A tryptophan on a helix of the target, a JAB domain-containing protein from Anaerolinea, offers a broad aromatic face to the nanobody considered here. The structures and the changes in binding both come from computational modelling, not from measurement.

The target sequence is: MRFPEDMVEQILNHMQGNLQEERCGLIGGVNGEAHLFLPITNILHSPTRFRMDASEQWQAFQTFEAQGLELMAIVHSHPNGPSVPSPTDLAEFAYPGVLYLIAAPTAEGWQLRGFWLDEGQIREEGLEISRNASS

The starting nanobody is: QVQLVESGGGLVQAGGSLRLSCAASGITLSTAFNGWYRQAPGKERELVAGITAGPGYTYYADSVKGRFTISRDNAKNTVYLQMNSLKPEDTAVYYCAAISLPGRVKKYWGQGTQVTVSS

Predicted structure:
Amino acid sequence: MRFPEDMVEQILNHMQGNLQEERCGLIGGVNGEAHLFLPITNILHSPTRFRMDASEQWQAFQTFEAQGLELMAIVHSHPNGPSVPSPTDLAEFAYPGVLYLIAAPTAEGWQLRGFWLDEGQIREEGLEISRNASS
Amino acid sequence: QVQLVESGGGLVQAGGSLRLSCAASGITLSTAFNGWYRQAPGKERELVAGITAGPGYTYYADSVKGRFTISRDNAKNTVYLQMNSLKPEDTAVYYCAAISLPGRVKKYWGQGTQVTVSS
Repeated sequence: MRFPEDMVEQILNHMQGNLQEERCGLIGGVNGEAHLFLPITNILHSPTRFRMDASEQWQAFQTFEAQGLELMAIVHSHPNGPSVPSPTDLAEFAYPGVLYLIAAPTAEGWQLRGFWLDEGQIREEGLEISRNASS
Repeated sequence: QVQLVESGGGLVQAGGSLRLSCAASGITLSTAFNGWYRQAPGKERELVAGITAGPGYTYYADSVKGRFTISRDNAKNTVYLQMNSLKPEDTAVYYCAAISLPGRVKKYWGQGTQVTVSS
């Protein structure tokens, strides 16, 4: 799963925009390569839970359809850590075959980690961050 | 090969109730974003209610909140819209939609069912 470096910076900046709540978004992509990040409102406004605004999700899916994209990943922040999915994340995950990204602070700064969530199992996916050497 | 078939529309007096059904084949609704849209004469089609894949979190337009309820029966592969306290402004053609999320995002539509609310 490949992500442009500038997109990772956009995601982490968005996630740090309000440390009093989890923030979230959707990522569209093709062939395992991320193309579009769309931030989504967390309607719970909670530091420990998120629920994406359904109208914004629907609009994001229409944008992905119009651009020929897949729903590649769902991303949200854990502003107080840990940098892994919570039991609540496992219980509420609803999108089979979609990568689950957690943005969280670590000793080395904010980082983005990806996971596959399958029947209560968590398997980390190593993210490939592309530097866009041509840019 | 994907088919969405709406039923349950009709004529009803203001304050009345109707229940719309959308039976699906060729797609599994529990892994899709399901929605009901409506289109009144001279207006654009609008999302009225939605239900997410998996556990099924719901969305409602402000104009119907508290009056309409979307639900899904996974065993029957069917989505419902219970419409209570109907008003003349609810008069429209109601469309079932499903958004497939595995692979390329794709939206499927039913043929629509007419709902007419008389005063």

Numbering runs sequentially along each chain and follows no antibody scheme. The tryptophan is target W58, and the binder surrounds it with F33 from CDR1, Y37 and L47 from the framework, and I99 from CDR3. At each step a script makes substitutions in the incumbent, the best design so far, and they are carried forward only if the result ranks higher.

Step 1 makes R104->N in CDR3, and the calculations indicate that it strongly disfavors complex formation. The arginine lies against target G68 and hydrogen bonds to its backbone. Asparagine may be too short to do the same, but the variant cannot be placed reliably on the target, so this remains an inference.

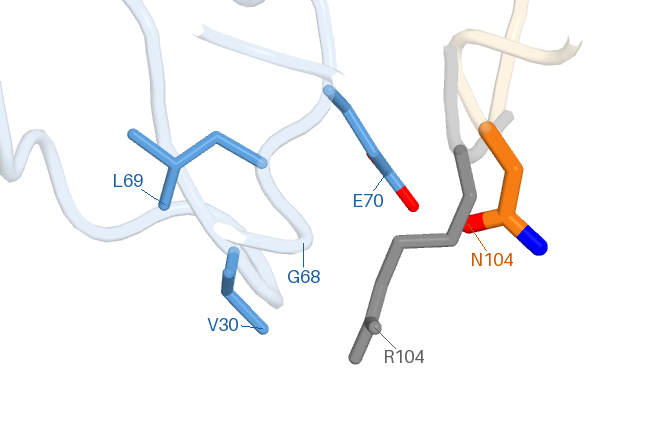
Binder R104->N near target G68, L69 and E70, with the old side chain gray, the new one orange and target residues blue. Dashes in these pictures mark polar contacts in a single prediction; the text counts only contacts that most of the models share.

Step 2 introduces G54->Y in CDR2 and I99->T in CDR3, which are predicted to impair binding severely. Binder G54 only grazes target A94, whereas I99 rests on target W58 and F61. No dependable structure emerges. A small polar threonine plausibly suits those rings poorly, though either substitution could be responsible.

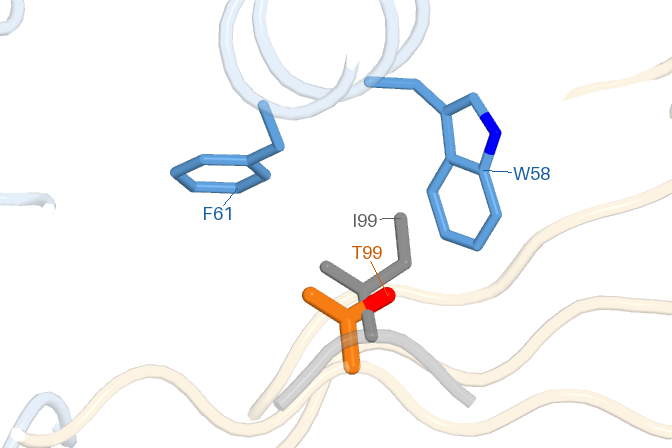
Binder I99->T beside target W58 and F61.

Step 3 pairs F33->I in CDR1 with V105->L in CDR3, and the computed consequence is a large loss in binding. Binder F33 covers target Q57, W58 and F61, while V105 nestles among target F61, F64, E65 and E70. The new arrangement is uncertain, but both replacements are hydrophobic, which suggests that shape also matters at one or both positions.

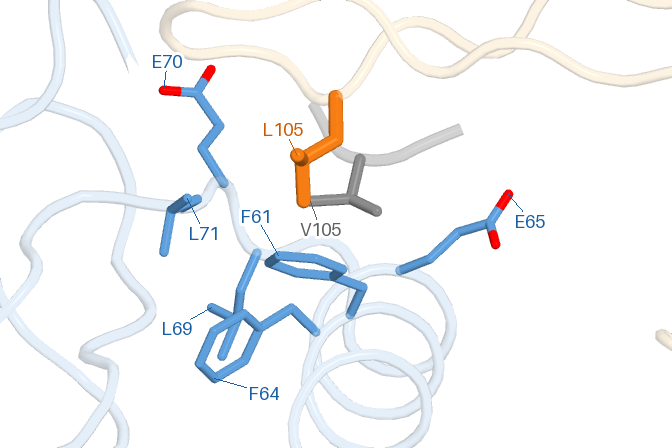
Binder V105->L among target F61, F64, E65 and E70.

Step 4 assesses A53->Y and P55->A in CDR2, and the modelled binder falls far short of the incumbent. Both original residues skim target A94, and the proline also brushes target E92. Such light contacts do not explain the result, and the variant gives no trustworthy pose to inspect.

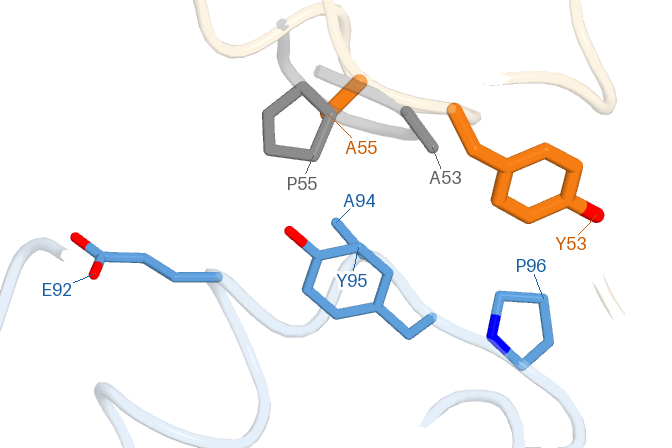
Binder A53->Y and P55->A near target E92, A94, Y95 and P96.

For step 5, I99->M with L101->D in CDR3, the predicted change in binding is a decrease. Methionine keeps the contacts with target W58 and F61. Aspartate, however, finds no stable partner where leucine meets target F61, L71 and Y95. Backbone hydrogen bonds from binder V105 to target L69 and from binder K107 to target E65 also disappear. A charge facing a hydrophobic patch is the likelier cause, although it is not tested alone.

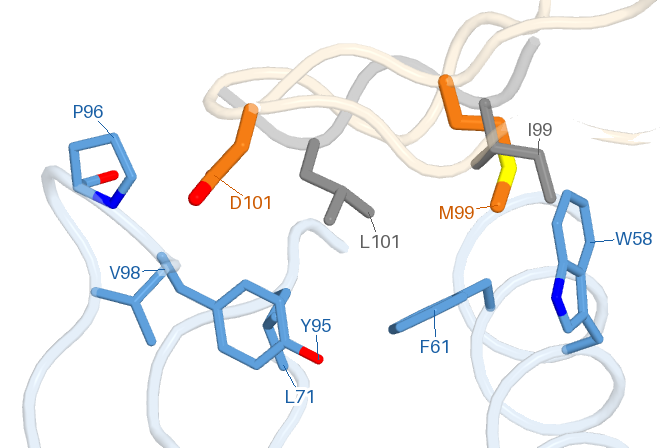
Binder I99->M and L101->D with target W58, F61, L71 and Y95.

Step 6 combines P55->H in CDR2 with I99->F and G103->Q in CDR3, and the calculations indicate that they favor complex formation. Phenylalanine retains target W58 and F61 and extends along the helix to Q62 and E65. Histidine settles against target E92, while glutamine merely brushes target E70. Binder P102 now contacts target L71 and V98 and pairs its backbone with that of L71. In exchange, binder Y57 leaves target E92, and binder V105 loses its bond to target L69. Broader packing may explain the gain, but the credit cannot be divided. All three substitutions enter the incumbent.

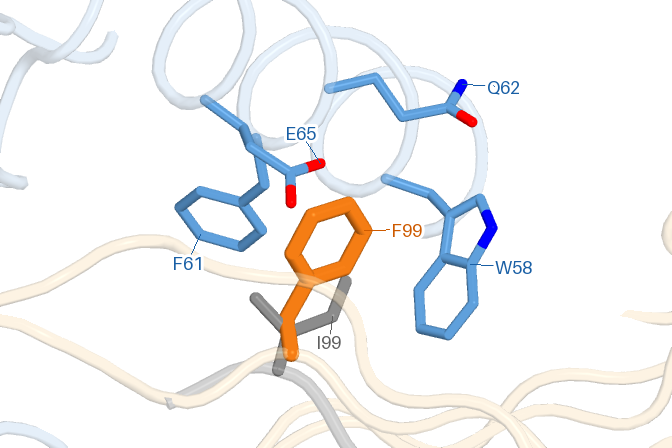
Binder I99->F beside target W58, F61, Q62 and E65.

When step 7 introduces N34->R, H55->K and L101->R, one in each CDR, binding is expected to suffer greatly. In the incumbent, N34 lightly touches target W58, H55 meets target E92, and L101 lies on target F61 and Y95. The variant has no reliable placement. Long, charged side chains may be hard to accommodate against so much aromatic surface.

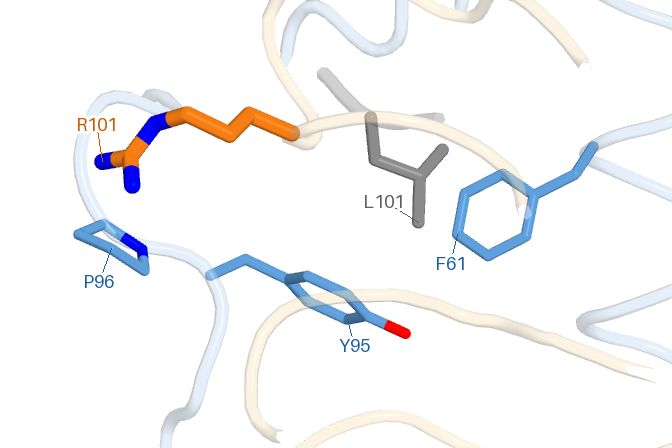
Binder L101->R near target F61, Y95 and P96.

Step 8 assesses F99->Y alone, and the binder is predicted to underperform the incumbent. Tyrosine preserves the contacts with target W58, F61, Q62 and E65 and adds a hydrogen bond to the Q62 backbone. Burying a hydroxyl means stripping water from it, and the new bond may not repay that cost.

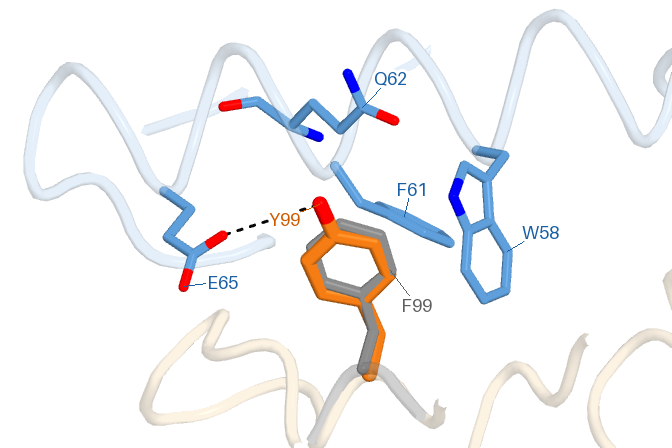
Binder F99->Y against target W58, F61, Q62 and E65.

For step 9, K106->N in CDR3, computed binding shows a large decrease. Lysine and asparagine alike make only glancing contact with target E65, so direct contacts explain little. Elsewhere, binder F99 slips off target E65 and binder P102 stops packing against target L71, suggesting an indirect effect on how the loop sits.

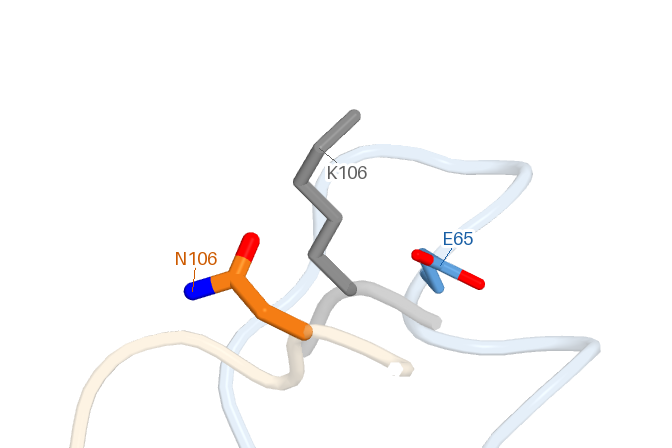
Binder K106->N near target E65.

Step 10 makes Y59->F in CDR2, which by calculation favors complex formation. The incumbent's tyrosine rests only on target S55, whereas phenylalanine reaches target A54, S55 and W58. Removing the hydroxyl probably lets the ring sit more snugly against the helix, echoing the preference at binder position 99. The substitution is carried forward.

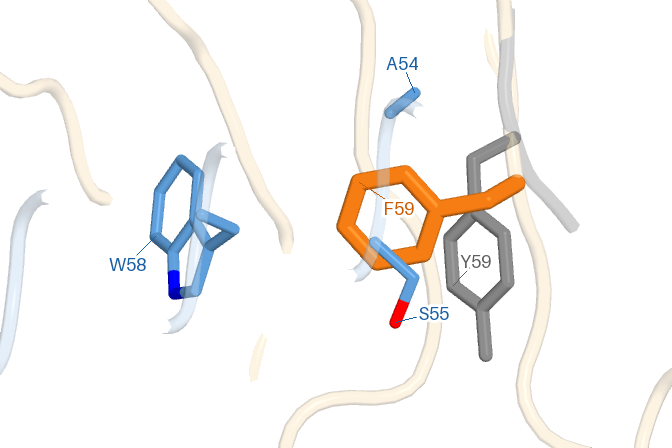
Binder Y59->F beside target A54, S55 and W58.

Introduced together in step 11, Y57->E in CDR2 and P102->F in CDR3 have no appreciable effect on predicted binding. Glutamate stays against target R51 and adds a salt bridge to it. Phenylalanine gives up the proline's hold on target L71 and V98. Binder V105 regains its backbone bond with target L69, while binder K107 loses packing with target Q62. Gains and losses may cancel, and the incumbent stands.

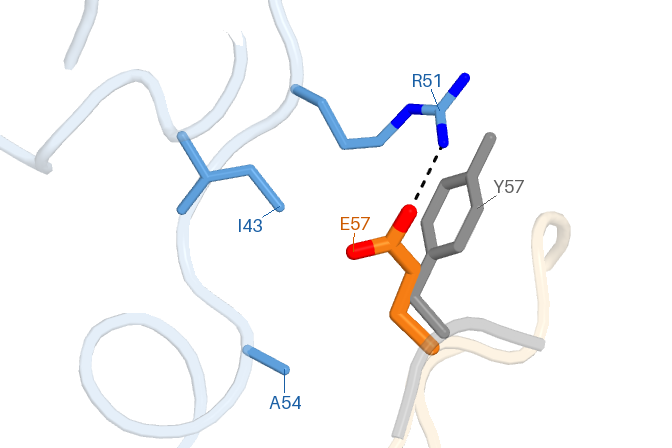
Binder Y57->E near target I43, R51 and A54.

Step 12 joins F33->Y to F59->W, and the modelled consequence for complex formation is a loss. Tyrosine keeps the existing contacts and adds a hydrogen bond to the backbone of target A54. Tryptophan retains target S55 but loses A54 and W58, and binder K107 no longer packs against target Q62. The larger ring may fit poorly, although the added hydroxyl could also carry a cost.

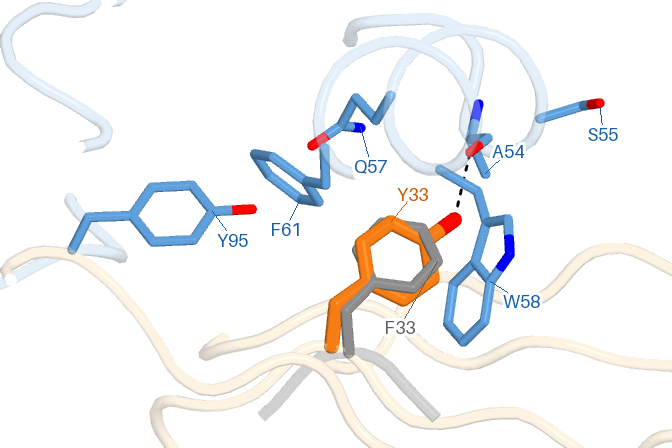
Binder F33->Y among target A54, Q57, W58 and F61.

Step 13 assesses F59->Y, F99->I and, in CDR3, K107->Q, and the binder is predicted to perform far below the incumbent. Tyrosine withdraws from target A54 and W58, and isoleucine from target Q62 and E65. Glutamine keeps the lysine's hydrogen bonds but not its packing against target Q62. Binder F33 also loses target A54, and binder A97 loses target W58. Thinner coverage of the whole helix is a reasonable explanation.

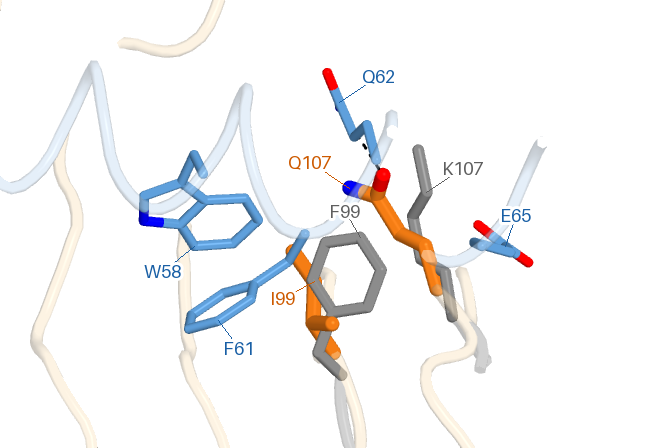
Binder F99->I and K107->Q with target W58, F61, Q62 and E65.

For step 14, V105->A with K107->Q, the expected change in binding is a steep decrease. Valine fills the space among target F61, F64, E65, E70 and L71, a surface that alanine scarcely reaches. Glutamine holds only the backbone bond to target E65, and binder P102 detaches from target L71 and V98. The valine may help anchor CDR3, though its effect is not isolated here.

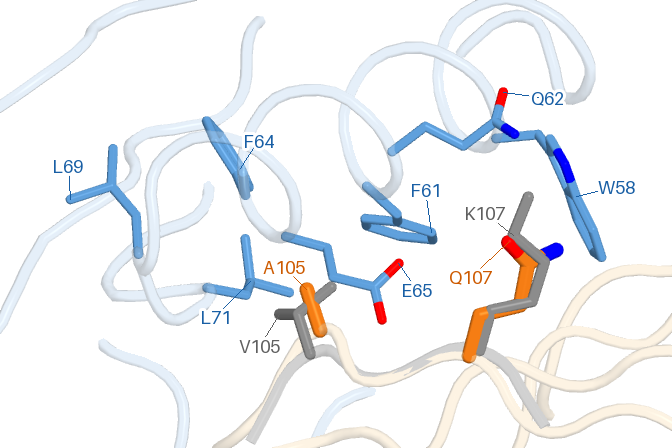
Binder V105->A and K107->Q near target F61, Q62, F64 and E65.

Step 15 makes K107->L, and the calculations indicate that it is roughly neutral toward complex formation. Leucine trades the lysine's hydrogen bond and packing with target Q62 for contact with target W58, while the backbone bond to target E65 survives. The nonpolar contact seems worth about as much as those it replaces. The incumbent keeps its lysine.

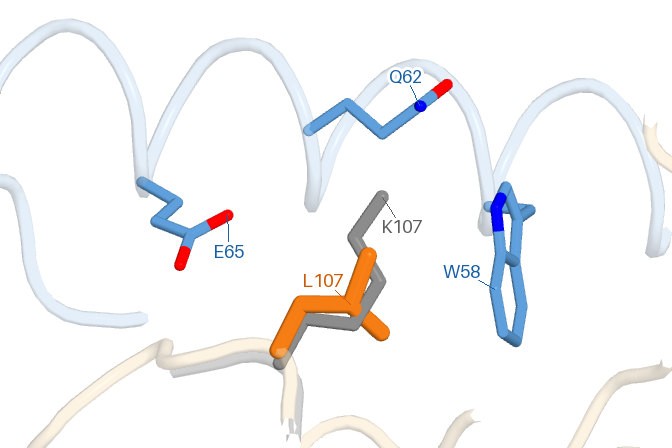
Binder K107->L beside target W58, Q62 and E65.

When introduced in step 16, F99->I, K106->R and K107->L leave predicted binding about the same, and none is kept. Isoleucine covers only target W58 and F61, arginine grazes target E65 as lysine does, and leucine makes just faint contacts. Binder L101 gains target L71, but binder F33 loses target A54 and binder V105 loses target F64. The contacts do not explain why this sparser interface holds up.

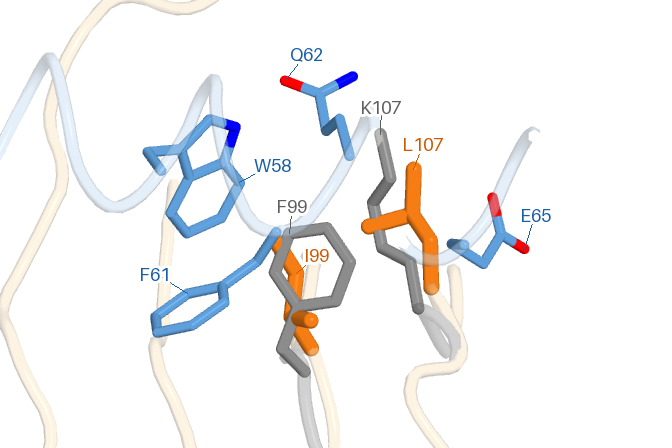
Binder F99->I and K107->L with target W58, F61, Q62 and E65.

Step 17 combines F59->L, F99->A and Q103->R, and the computed consequence is a large loss in binding. Both phenylalanines press on target W58 and its helical neighbors, whereas the glutamine hardly meets target E70. The variant cannot be positioned with confidence, but removing both rings plausibly leaves too much of the helix uncovered.

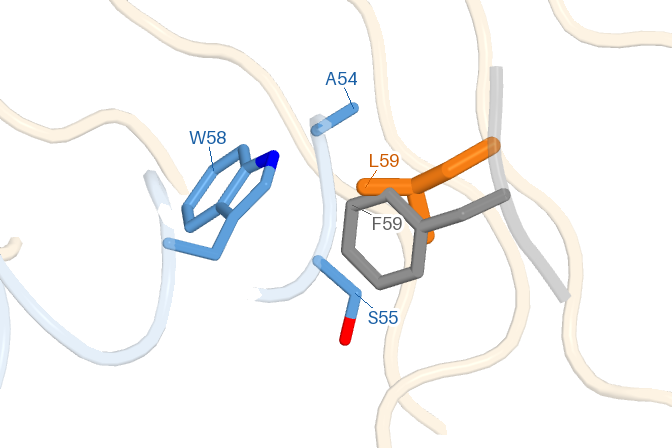
Binder F59->L near target A54, S55 and W58.

Step 18 assesses G54->W with K107->L, and the binder is predicted to outperform the incumbent. Where glycine has no lasting contact, tryptophan spreads across target A94, Y95 and P96, although neighboring binder H55 loses its packing against target E92. Leucine again meets target W58 and keeps the backbone bond to target E65. Because K107->L alone is neutral in this same incumbent, the gain probably comes from the tryptophan, by itself or in concert with the leucine. Both are kept.

This design is the best overall, and its confidently modelled interface ranks far above the starting one. It carries G54->W, P55->H, Y59->F, I99->F, G103->Q and K107->L.

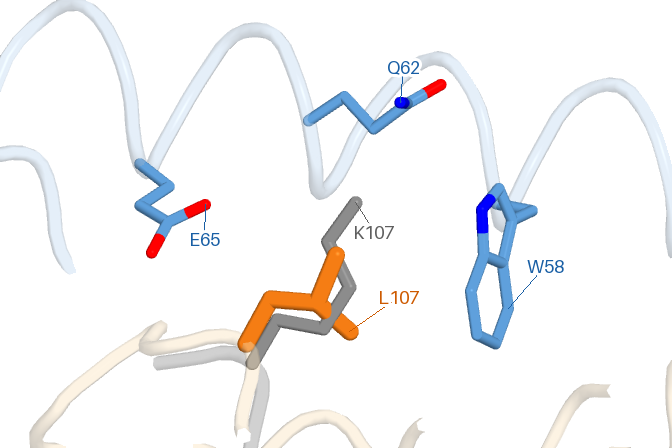
Binder K107->L next to target W58, Q62 and E65.

The final sequence is: QVQLVESGGGLVQAGGSLRLSCAASGITLSTAFNGWYRQAPGKERELVAGITAWHGYTFYADSVKGRFTISRDNAKNTVYLQMNSLKPEDTAVYYCAAFSLPQRVKLYWGQGTQVTVSS

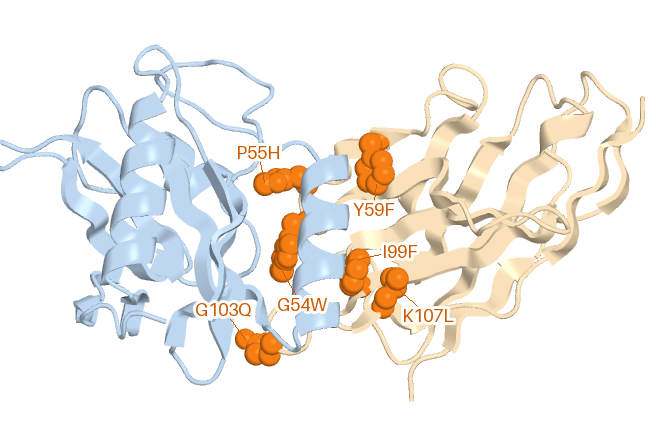
The whole final complex, with the target pale blue, the binder pale orange and side chains that differ from the start as orange spheres.

The predictions favor a binder that covers target W58 and F61 with closely fitting hydrophobic side chains. Phenylalanines at binder positions 33, 59 and 99 carry this core, supported by framework Y37 and L47, with L101 bridging target F61 and Y95 and V105 tucked beside target F64. Binder position 107 accepts lysine or leucine, each able to keep a backbone bond to target E65. Around the core, the favored design places W54 on the target loop from A94 to P96 and P102 against the target strand at L71. It also retains binder R104 and K106, since asparagine at either position is predicted to be very costly.

The predictions argue against a hydroxyl on the ring at binder position 59 or 99, even where it adds a hydrogen bond. With less certainty, because the substitutions come in groups, they also discourage a charge at binder position 101, a small residue at 99, tryptophan or leucine at 59, and a side chain larger or smaller than valine at 105. On this target, they reward well-shaped nonpolar coverage more consistently than added polar bonds.